Designing a nanobody against the endoribonuclease YoeB

The target is YoeB, a bacterial toxin that cleaves RNA: MIKAWSDDAWDDYLYWHEQGNKSNIKKINKLIKDIDRSPFAGLGKPEPLKHDLSGKWSRRITDEHRLIYRVENETIFIYSAKDHY

The starting binder is this nanobody: QVQLVESGGGSVQAGGSLRLSCAASGVTFSDNDTGWFRQAPGKQREFVAAIKRGDSGTYYADSVKGRFTITRDNAKNTMYLQMDSLKPEDTAVYYCNALVLLIPGIRLRYWGQGTQVTVSS

In silico complex, binder last:
Amino acid sequence: MIKAWSDDAWDDYLYWHEQGNKSNIKKINKLIKDIDRSPFAGLGKPEPLKHDLSGKWSRRITDEHRLIYRVENETIFIYSAKDHY
Amino acid sequence: QVQLVESGGGSVQAGGSLRLSCAASGVTFSDNDTGWFRQAPGKQREFVAAIKRGDSGTYYADSVKGRFTITRDNAKNTMYLQMDSLKPEDTAVYYCNALVLLIPGIRLRYWGQGTQVTVSS
Repeated sequence: MIKAWSDDAWDDYLYWHEQGNKSNIKKINKLIKDIDRSPFAGLGKPEPLKHDLSGKWSRRITDEHRLIYRVENETIFIYSAKDHY
Repeated sequence: QVQLVESGGGSVQAGGSLRLSCAASGVTFSDNDTGWFRQAPGKQREFVAAIKRGDSGTYYADSVKGRFTITRDNAKNTMYLQMDSLKPEDTAVYYCNALVLLIPGIRLRYWGQGTQVTVSS
């Protein structure tokens, strides 16, 4: 699938490189690959979000951090790759 | 139409240096987050280096920090990757890329065709 990034999501990805957090970078890469294969089931305990985030999904990077995304028309929209929002 | 064209790849002995170039048309590099990824055979494409839009910062993968330097010549709309102290594990196809607005707040990544770098021990 095509991958689209919000400014926040790409800033989050670069943040992990700035911090030298190889574990989080590897997990994010693995999660994006798994979303491409199976958008709503698989790694990181995929969970549909509600209210203001309805239509978006969450996968766990760690206990503290989530990958927030949406899948539409063969495109993965990545909205965040840090924090628990 | 966005086009990114890499050049400067080749073969070099371990410890050597190469400089990659990426010329862009249909996109202004200074307005966009841009950078380099690489892909070794049988492996996932991996992040190497990035420059933030507006030249507000540079970022590197840990595996290349201190050896590689990303720069951008905004007047020529050209980006560079200076690769020093090359190792056999740096052998890969190197891809120039830019994140370009699709709609407000959302960007798509555009890729060049890639340039091969081969480092012999």

All structures and binding outcomes here come from computer prediction, with nothing measured in the laboratory. Residues are numbered sequentially along each chain, without an antibody numbering scheme.

The binder's CDR3 runs beside the target strand carrying W5 and S6. Binder D33, F37, F47, L99 and R109 surround W10 on a target helix, while CDR2 residues K52 and R53 form salt bridges with target D11 and D7, respectively. Each variant is made from, and compared with, the best design so far, called the parent sequence.

Variant 1. Problem: Should I106N with R107Y bind worse than the parent sequence? Solution: Yes, far worse, by prediction. In CDR3, I106 rests against target S6, F77 and Y79, while R107 makes a backbone hydrogen bond to target W5 and a salt bridge to D7. The variant has no reliable placement. Lost hydrophobic contact, lost charge or both could be responsible.

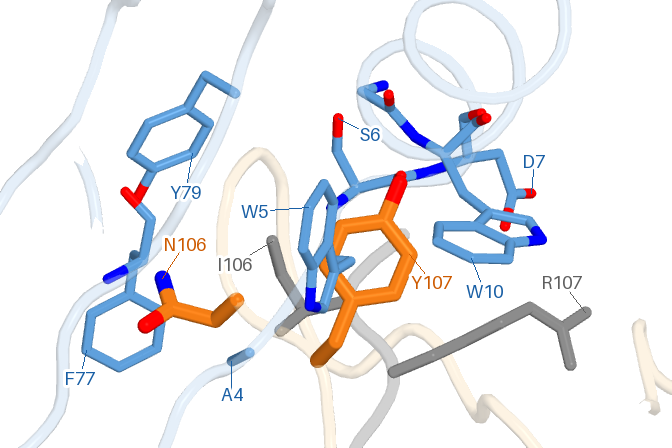
I106N and R107Y overlaid on the parent's pose near target W5, D7, F77 and Y79, with old side chains gray, new ones orange and target residues blue. Throughout, dashed lines are the polar contacts of just the one model drawn; only those that persist from model to model count as bonds in the text.

Variant 2. Problem: How does R107S bind compared with the parent sequence? Solution: It is predicted to bind far more weakly. Serine keeps the backbone bond to target W5 but loses the salt bridge to D7, and binder L108 newly touches target I2. This single mutation suggests that the charge pair matters greatly.

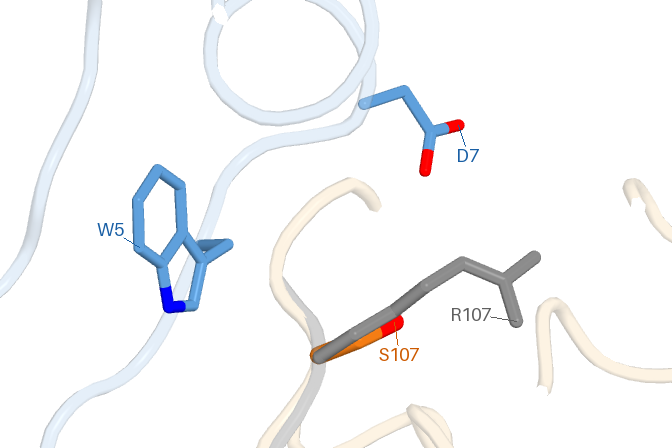
R107S with target W5 and D7.

Variant 3. Problem: Tighter or looser binding after Y59M with G105L? Solution: Much looser, in the model. Y59 in CDR2 lies against target L14 and E18, and G105 in CDR3 just grazes target W5, S6 and D7. No dependable pose emerges. The loop may need glycine's flexibility, but the two mutations cannot be separated.

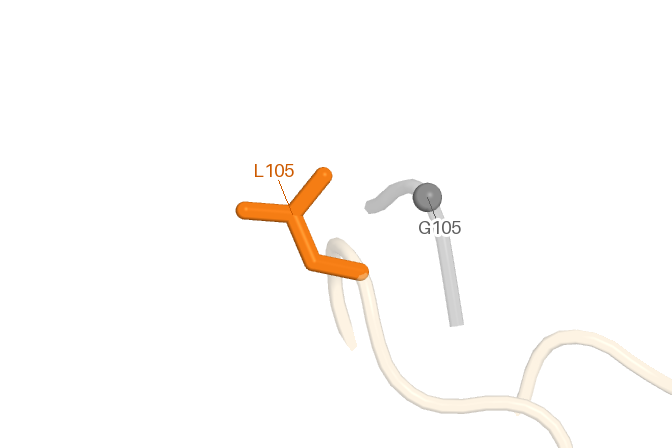
G105L overlaid on the parent's pose, with no target residue near enough to draw.

Variant 4. Problem: Would L99K with I106V be an upgrade for binding? Solution: No, a large predicted downgrade. L99 in CDR3 contacts target W5 and W10, and the variant's position is uncertain. Lysine brings charge to an aromatic patch and valine shortens the reach toward target F77 and Y79, so either may contribute.

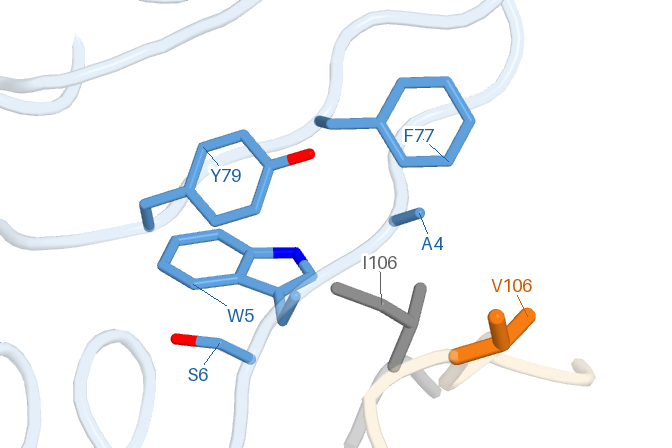
I106V overlaid on the parent's pose near target S6, F77 and Y79.

Variant 5. Problem: Is Y59E with G105R expected to enhance or reduce affinity? Solution: It is expected to reduce it sharply. The model cannot settle on a pose. Glutamate would replace the ring beside target L14 with a charge that could repel E18, while arginine crowds a former glycine site.

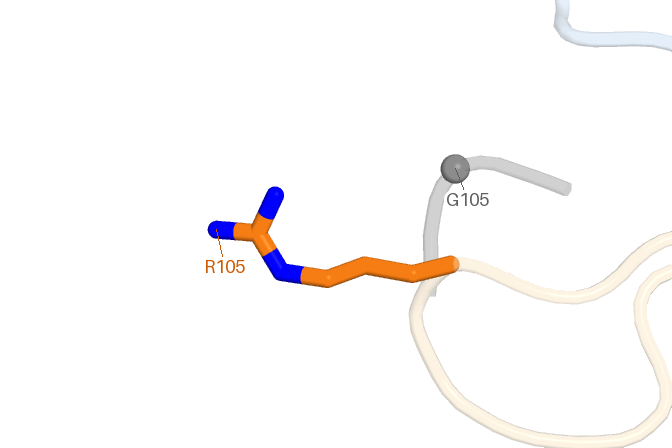
G105R overlaid on the parent's pose, with no target residue within drawing range.

Variant 6. Problem: Should R53Q with G105M bind worse than the parent sequence? Solution: Yes, the prediction is far worse. Neutral glutamine cannot keep the salt bridge from CDR2 to target D7. With G105 also replaced and no trustworthy pose, the cause remains open.

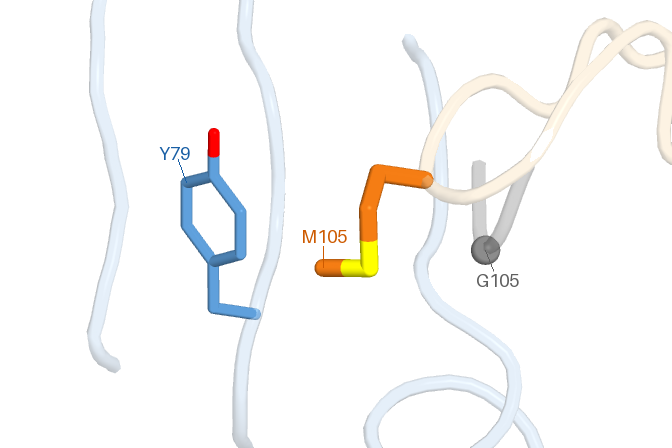
G105M overlaid on the parent's pose near target Y79.

Variant 7. Problem: How does D33L with L99M compare with the parent sequence? Solution: Its modelled binding is much weaker. D33 in CDR1 touches target W10 and sits near the like-charged D11. Leucine removes that repulsion, yet the variant cannot be placed reliably. Reshaping two neighbors of target W10 may spoil the fit.

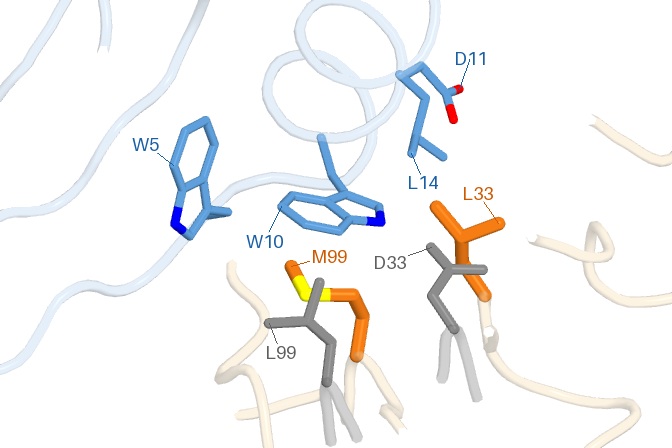
D33L and L99M with target W5, W10, D11 and L14.

Variant 8. Problem: Tighter or looser binding after N32D with I103E? Solution: Tighter, as computed, and this becomes the parent sequence. Neither position, in CDR1 and CDR3 respectively, contacts the target consistently before or after. Elsewhere, binder R53 gains a salt bridge to target D11 and G105 a backbone hydrogen bond to D7, although binder D33 nears target D7 and K52 leaves L14. The benefit may be indirect, through loop positioning, and neither mutation can be credited alone.

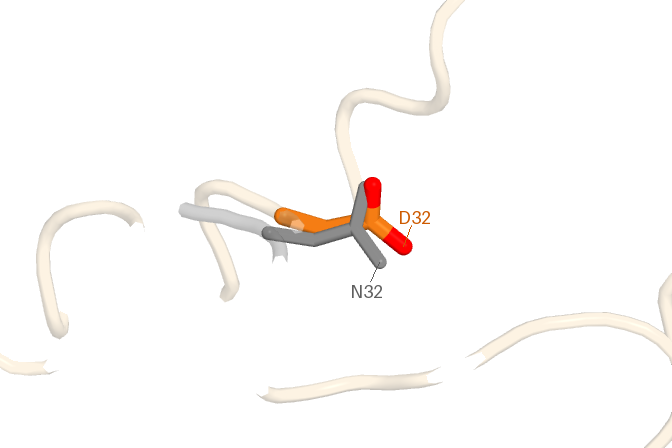
N32D, with no target residue close enough to show.

Variant 9. Problem: Would D33S with G105F be an upgrade? Solution: No, a steep downgrade is predicted. Serine removes the charge near target D7 and D11, but phenylalanine adds bulk where the binder's backbone now bonds to D7. That bulk may interfere, though no firm pose is available to check.

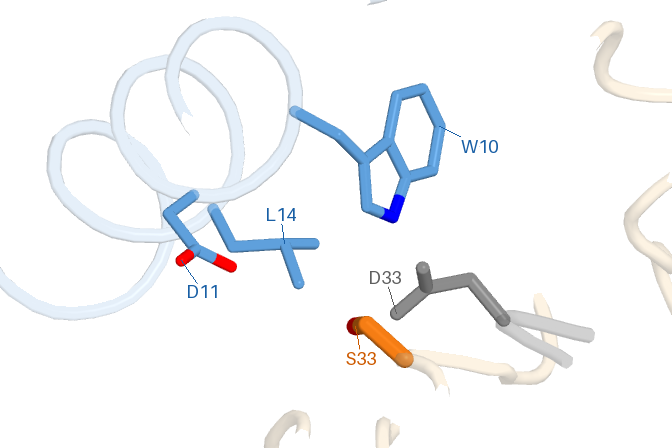
D33S with target W10, D11 and L14.

Variant 10. Problem: Is Y59L with G105Q expected to enhance or reduce affinity? Solution: A large reduction is expected. L59 keeps target L14 and E18 and adds H17, Q105 retains the backbone bond to D7, and binder K52 regains target L14. However, framework F37 and F47 both lose target W10, and F47 also loses Y13. Those aromatic losses may outweigh the gains.

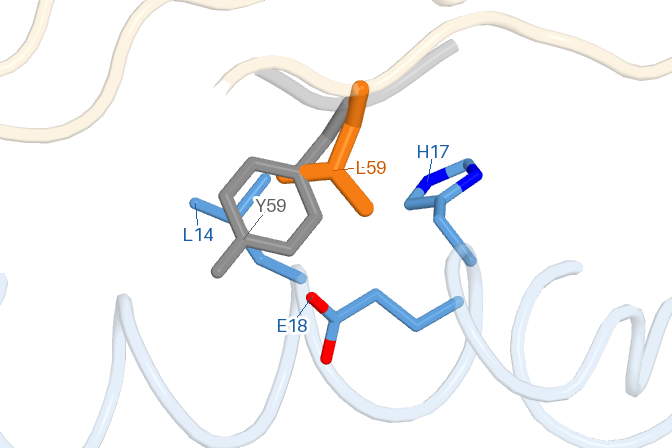
Y59L with target L14, H17 and E18.

Variant 11. Problem: Should R109Q bind worse than the parent sequence? Solution: No, it is predicted to bind better, and it is carried forward. In the parent, this CDR3 arginine touches target W10 and bonds backbone to backbone with K3. Glutamine gives up W10 but keeps that bond, nestles against K3 and W5, and hydrogen-bonds to W5. A neutral amide plausibly suits this lysine-bearing strand better. Binder F47 also loses target W10, and D33 is no longer near D11.

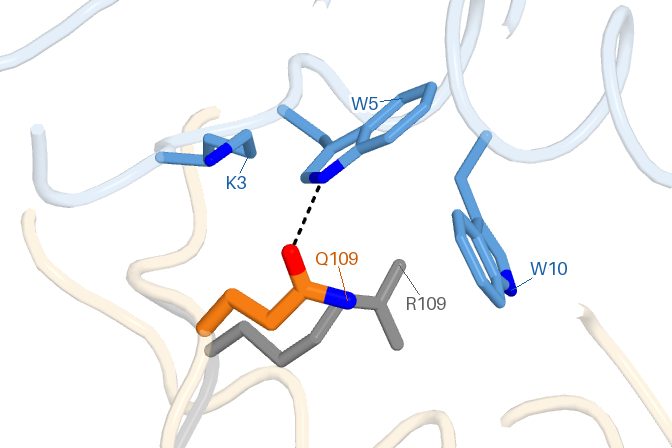
R109Q with target K3, W5 and W10.

Variant 12. Problem: How does R107D with L108F compare with the parent sequence? Solution: Predicted binding is far weaker, and the pose is unresolved. Aspartate puts a like charge where arginine paired with target D7, consistent with the cost of R107S. Phenylalanine enlarges the CDR3 residue touching target I2, with unknown effect.

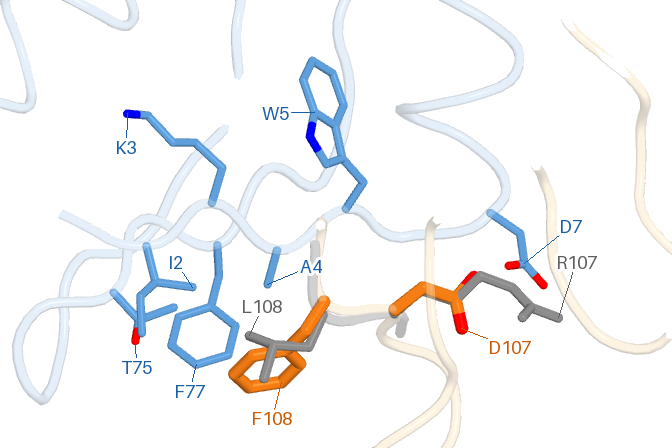
R107D and L108F with target I2, W5, D7 and F77.

Variant 13. Problem: Tighter or looser binding after Y59H? Solution: Neither, really, in the prediction, so the parent sequence stays. Histidine still meets target L14 and trades packing against E18 for a hydrogen bond, while binder K52 regains L14. A smaller polar ring appears to serve about as well.

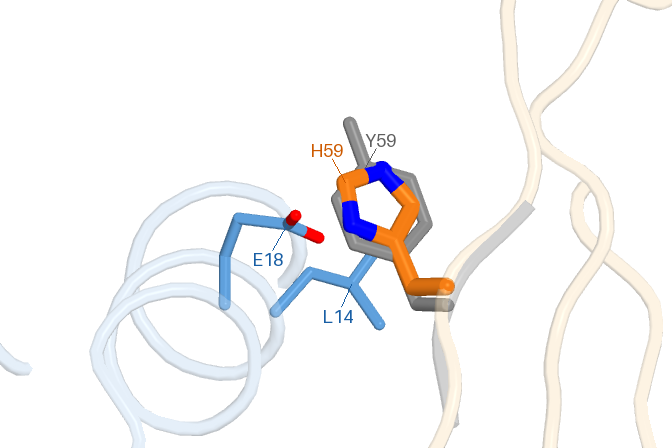
Y59H with target L14 and E18.

Variant 14. Problem: Would D33V with Y59F be an upgrade? Solution: No, a modelled downgrade. V33 keeps target W10 without repelling D7, and F59 keeps L14 and E18. Contact with target Y13 passes from binder F47 to F37. These small shifts do not clearly explain the decline.

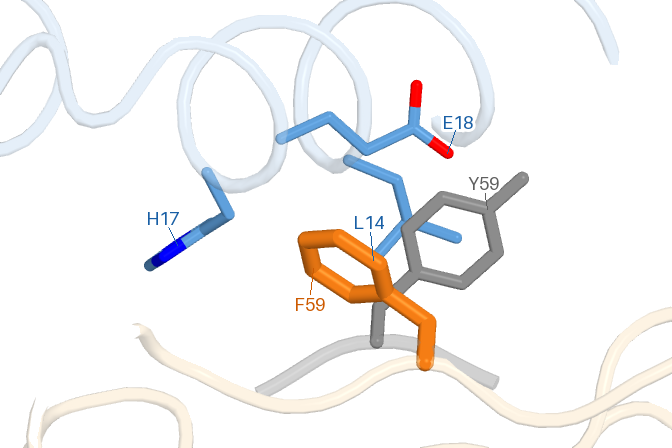
Y59F with target L14, H17 and E18.

Variant 15. Problem: Is L99A with L108S expected to enhance or reduce affinity? Solution: It is expected to reduce it greatly. These CDR3 leucines cover target W5 and W10, and I2, respectively. Smaller side chains probably leave hydrophobic surface unfilled, and no convincing pose remains.

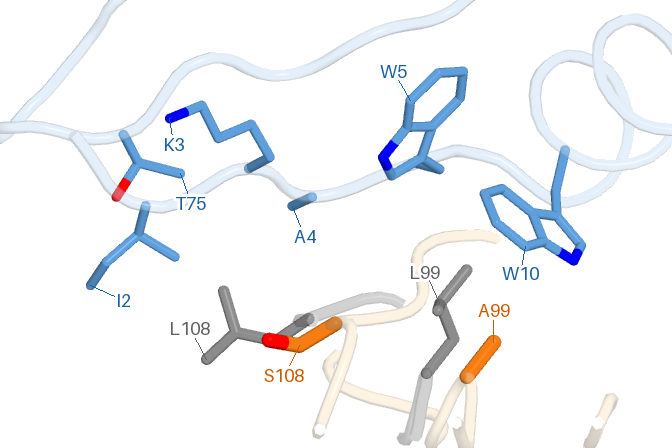
L99A and L108S with target I2, W5 and W10.

Variant 16. Problem: Should D33N bind worse than the parent sequence? Solution: No, about the same by prediction, and the parent is retained. Asparagine keeps target W10 and removes the like charge near D7, while binder K52 again touches target L14. That repulsion apparently costs little.

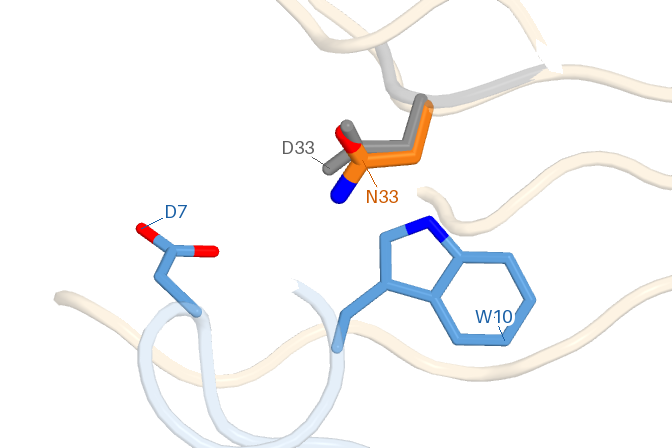
D33N with target D7 and W10.

Variant 17. Problem: How does Y59F with I106L compare with the parent sequence? Solution: It is predicted to bind about equally, leaving the parent in place. F59 preserves contact with target L14 and E18, and L106 keeps S6 and F77 but loses Y79. Tolerance of Y59F here points tentatively to D33V as the liability in variant 14.

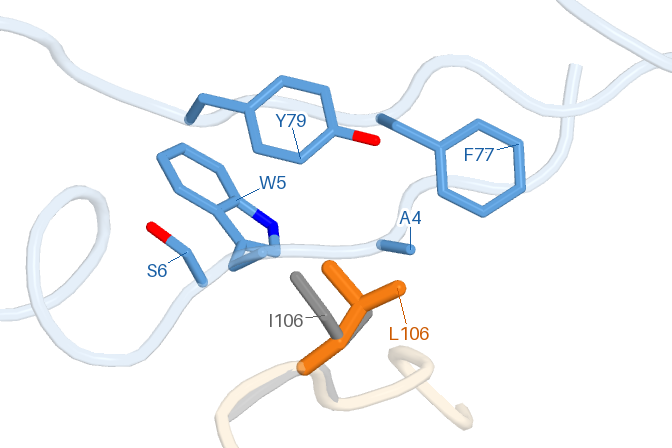
I106L with target S6, F77 and Y79.

The best design carries N32D, I103E and R109Q, has a confidently modelled interface and is predicted to bind far better than the start: QVQLVESGGGSVQAGGSLRLSCAASGVTFSDDDTGWFRQAPGKQREFVAAIKRGDSGTYYADSVKGRFTITRDNAKNTMYLQMDSLKPEDTAVYYCNALVLLEPGIRLQYWGQGTQVTVSS

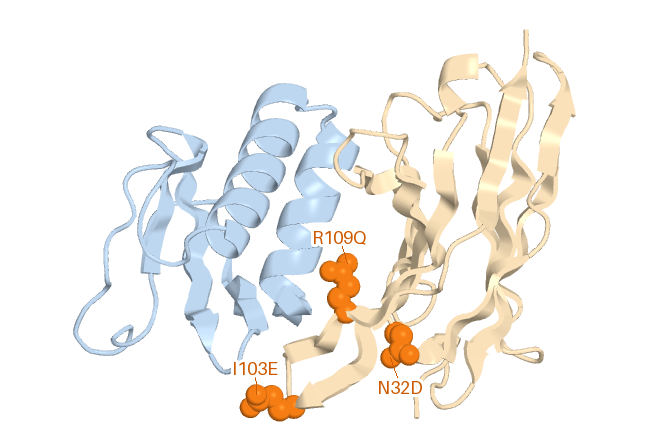
The final complex, with the target pale blue, the binder pale orange and the mutated side chains as orange spheres.

The predictions favor a binder whose CDR3 backbone pairs with target K3, W5 and D7. Keep arginine at binder 107 for target D7, and prefer glutamine to arginine at 109, beside target K3 and W5. Binder K52 and R53 supply further positive charge for the helix's aspartates. Acidic residues at 32 and 103 are favored as a pair, apparently indirectly.

Hydrophobic contact comes from binder L99 and F37 at target W10, F47 along the helix, L108 at target I2, and isoleucine or leucine at 106 against target F77. Position 59 accepts tyrosine, histidine or phenylalanine beside target L14, and position 33 accepts aspartate or asparagine.

The predictions argue against removing the charge at 107. They also caution against replacing G105 or L99 and against hydrophobic residues at 33, although those mutations were only ever tested alongside another.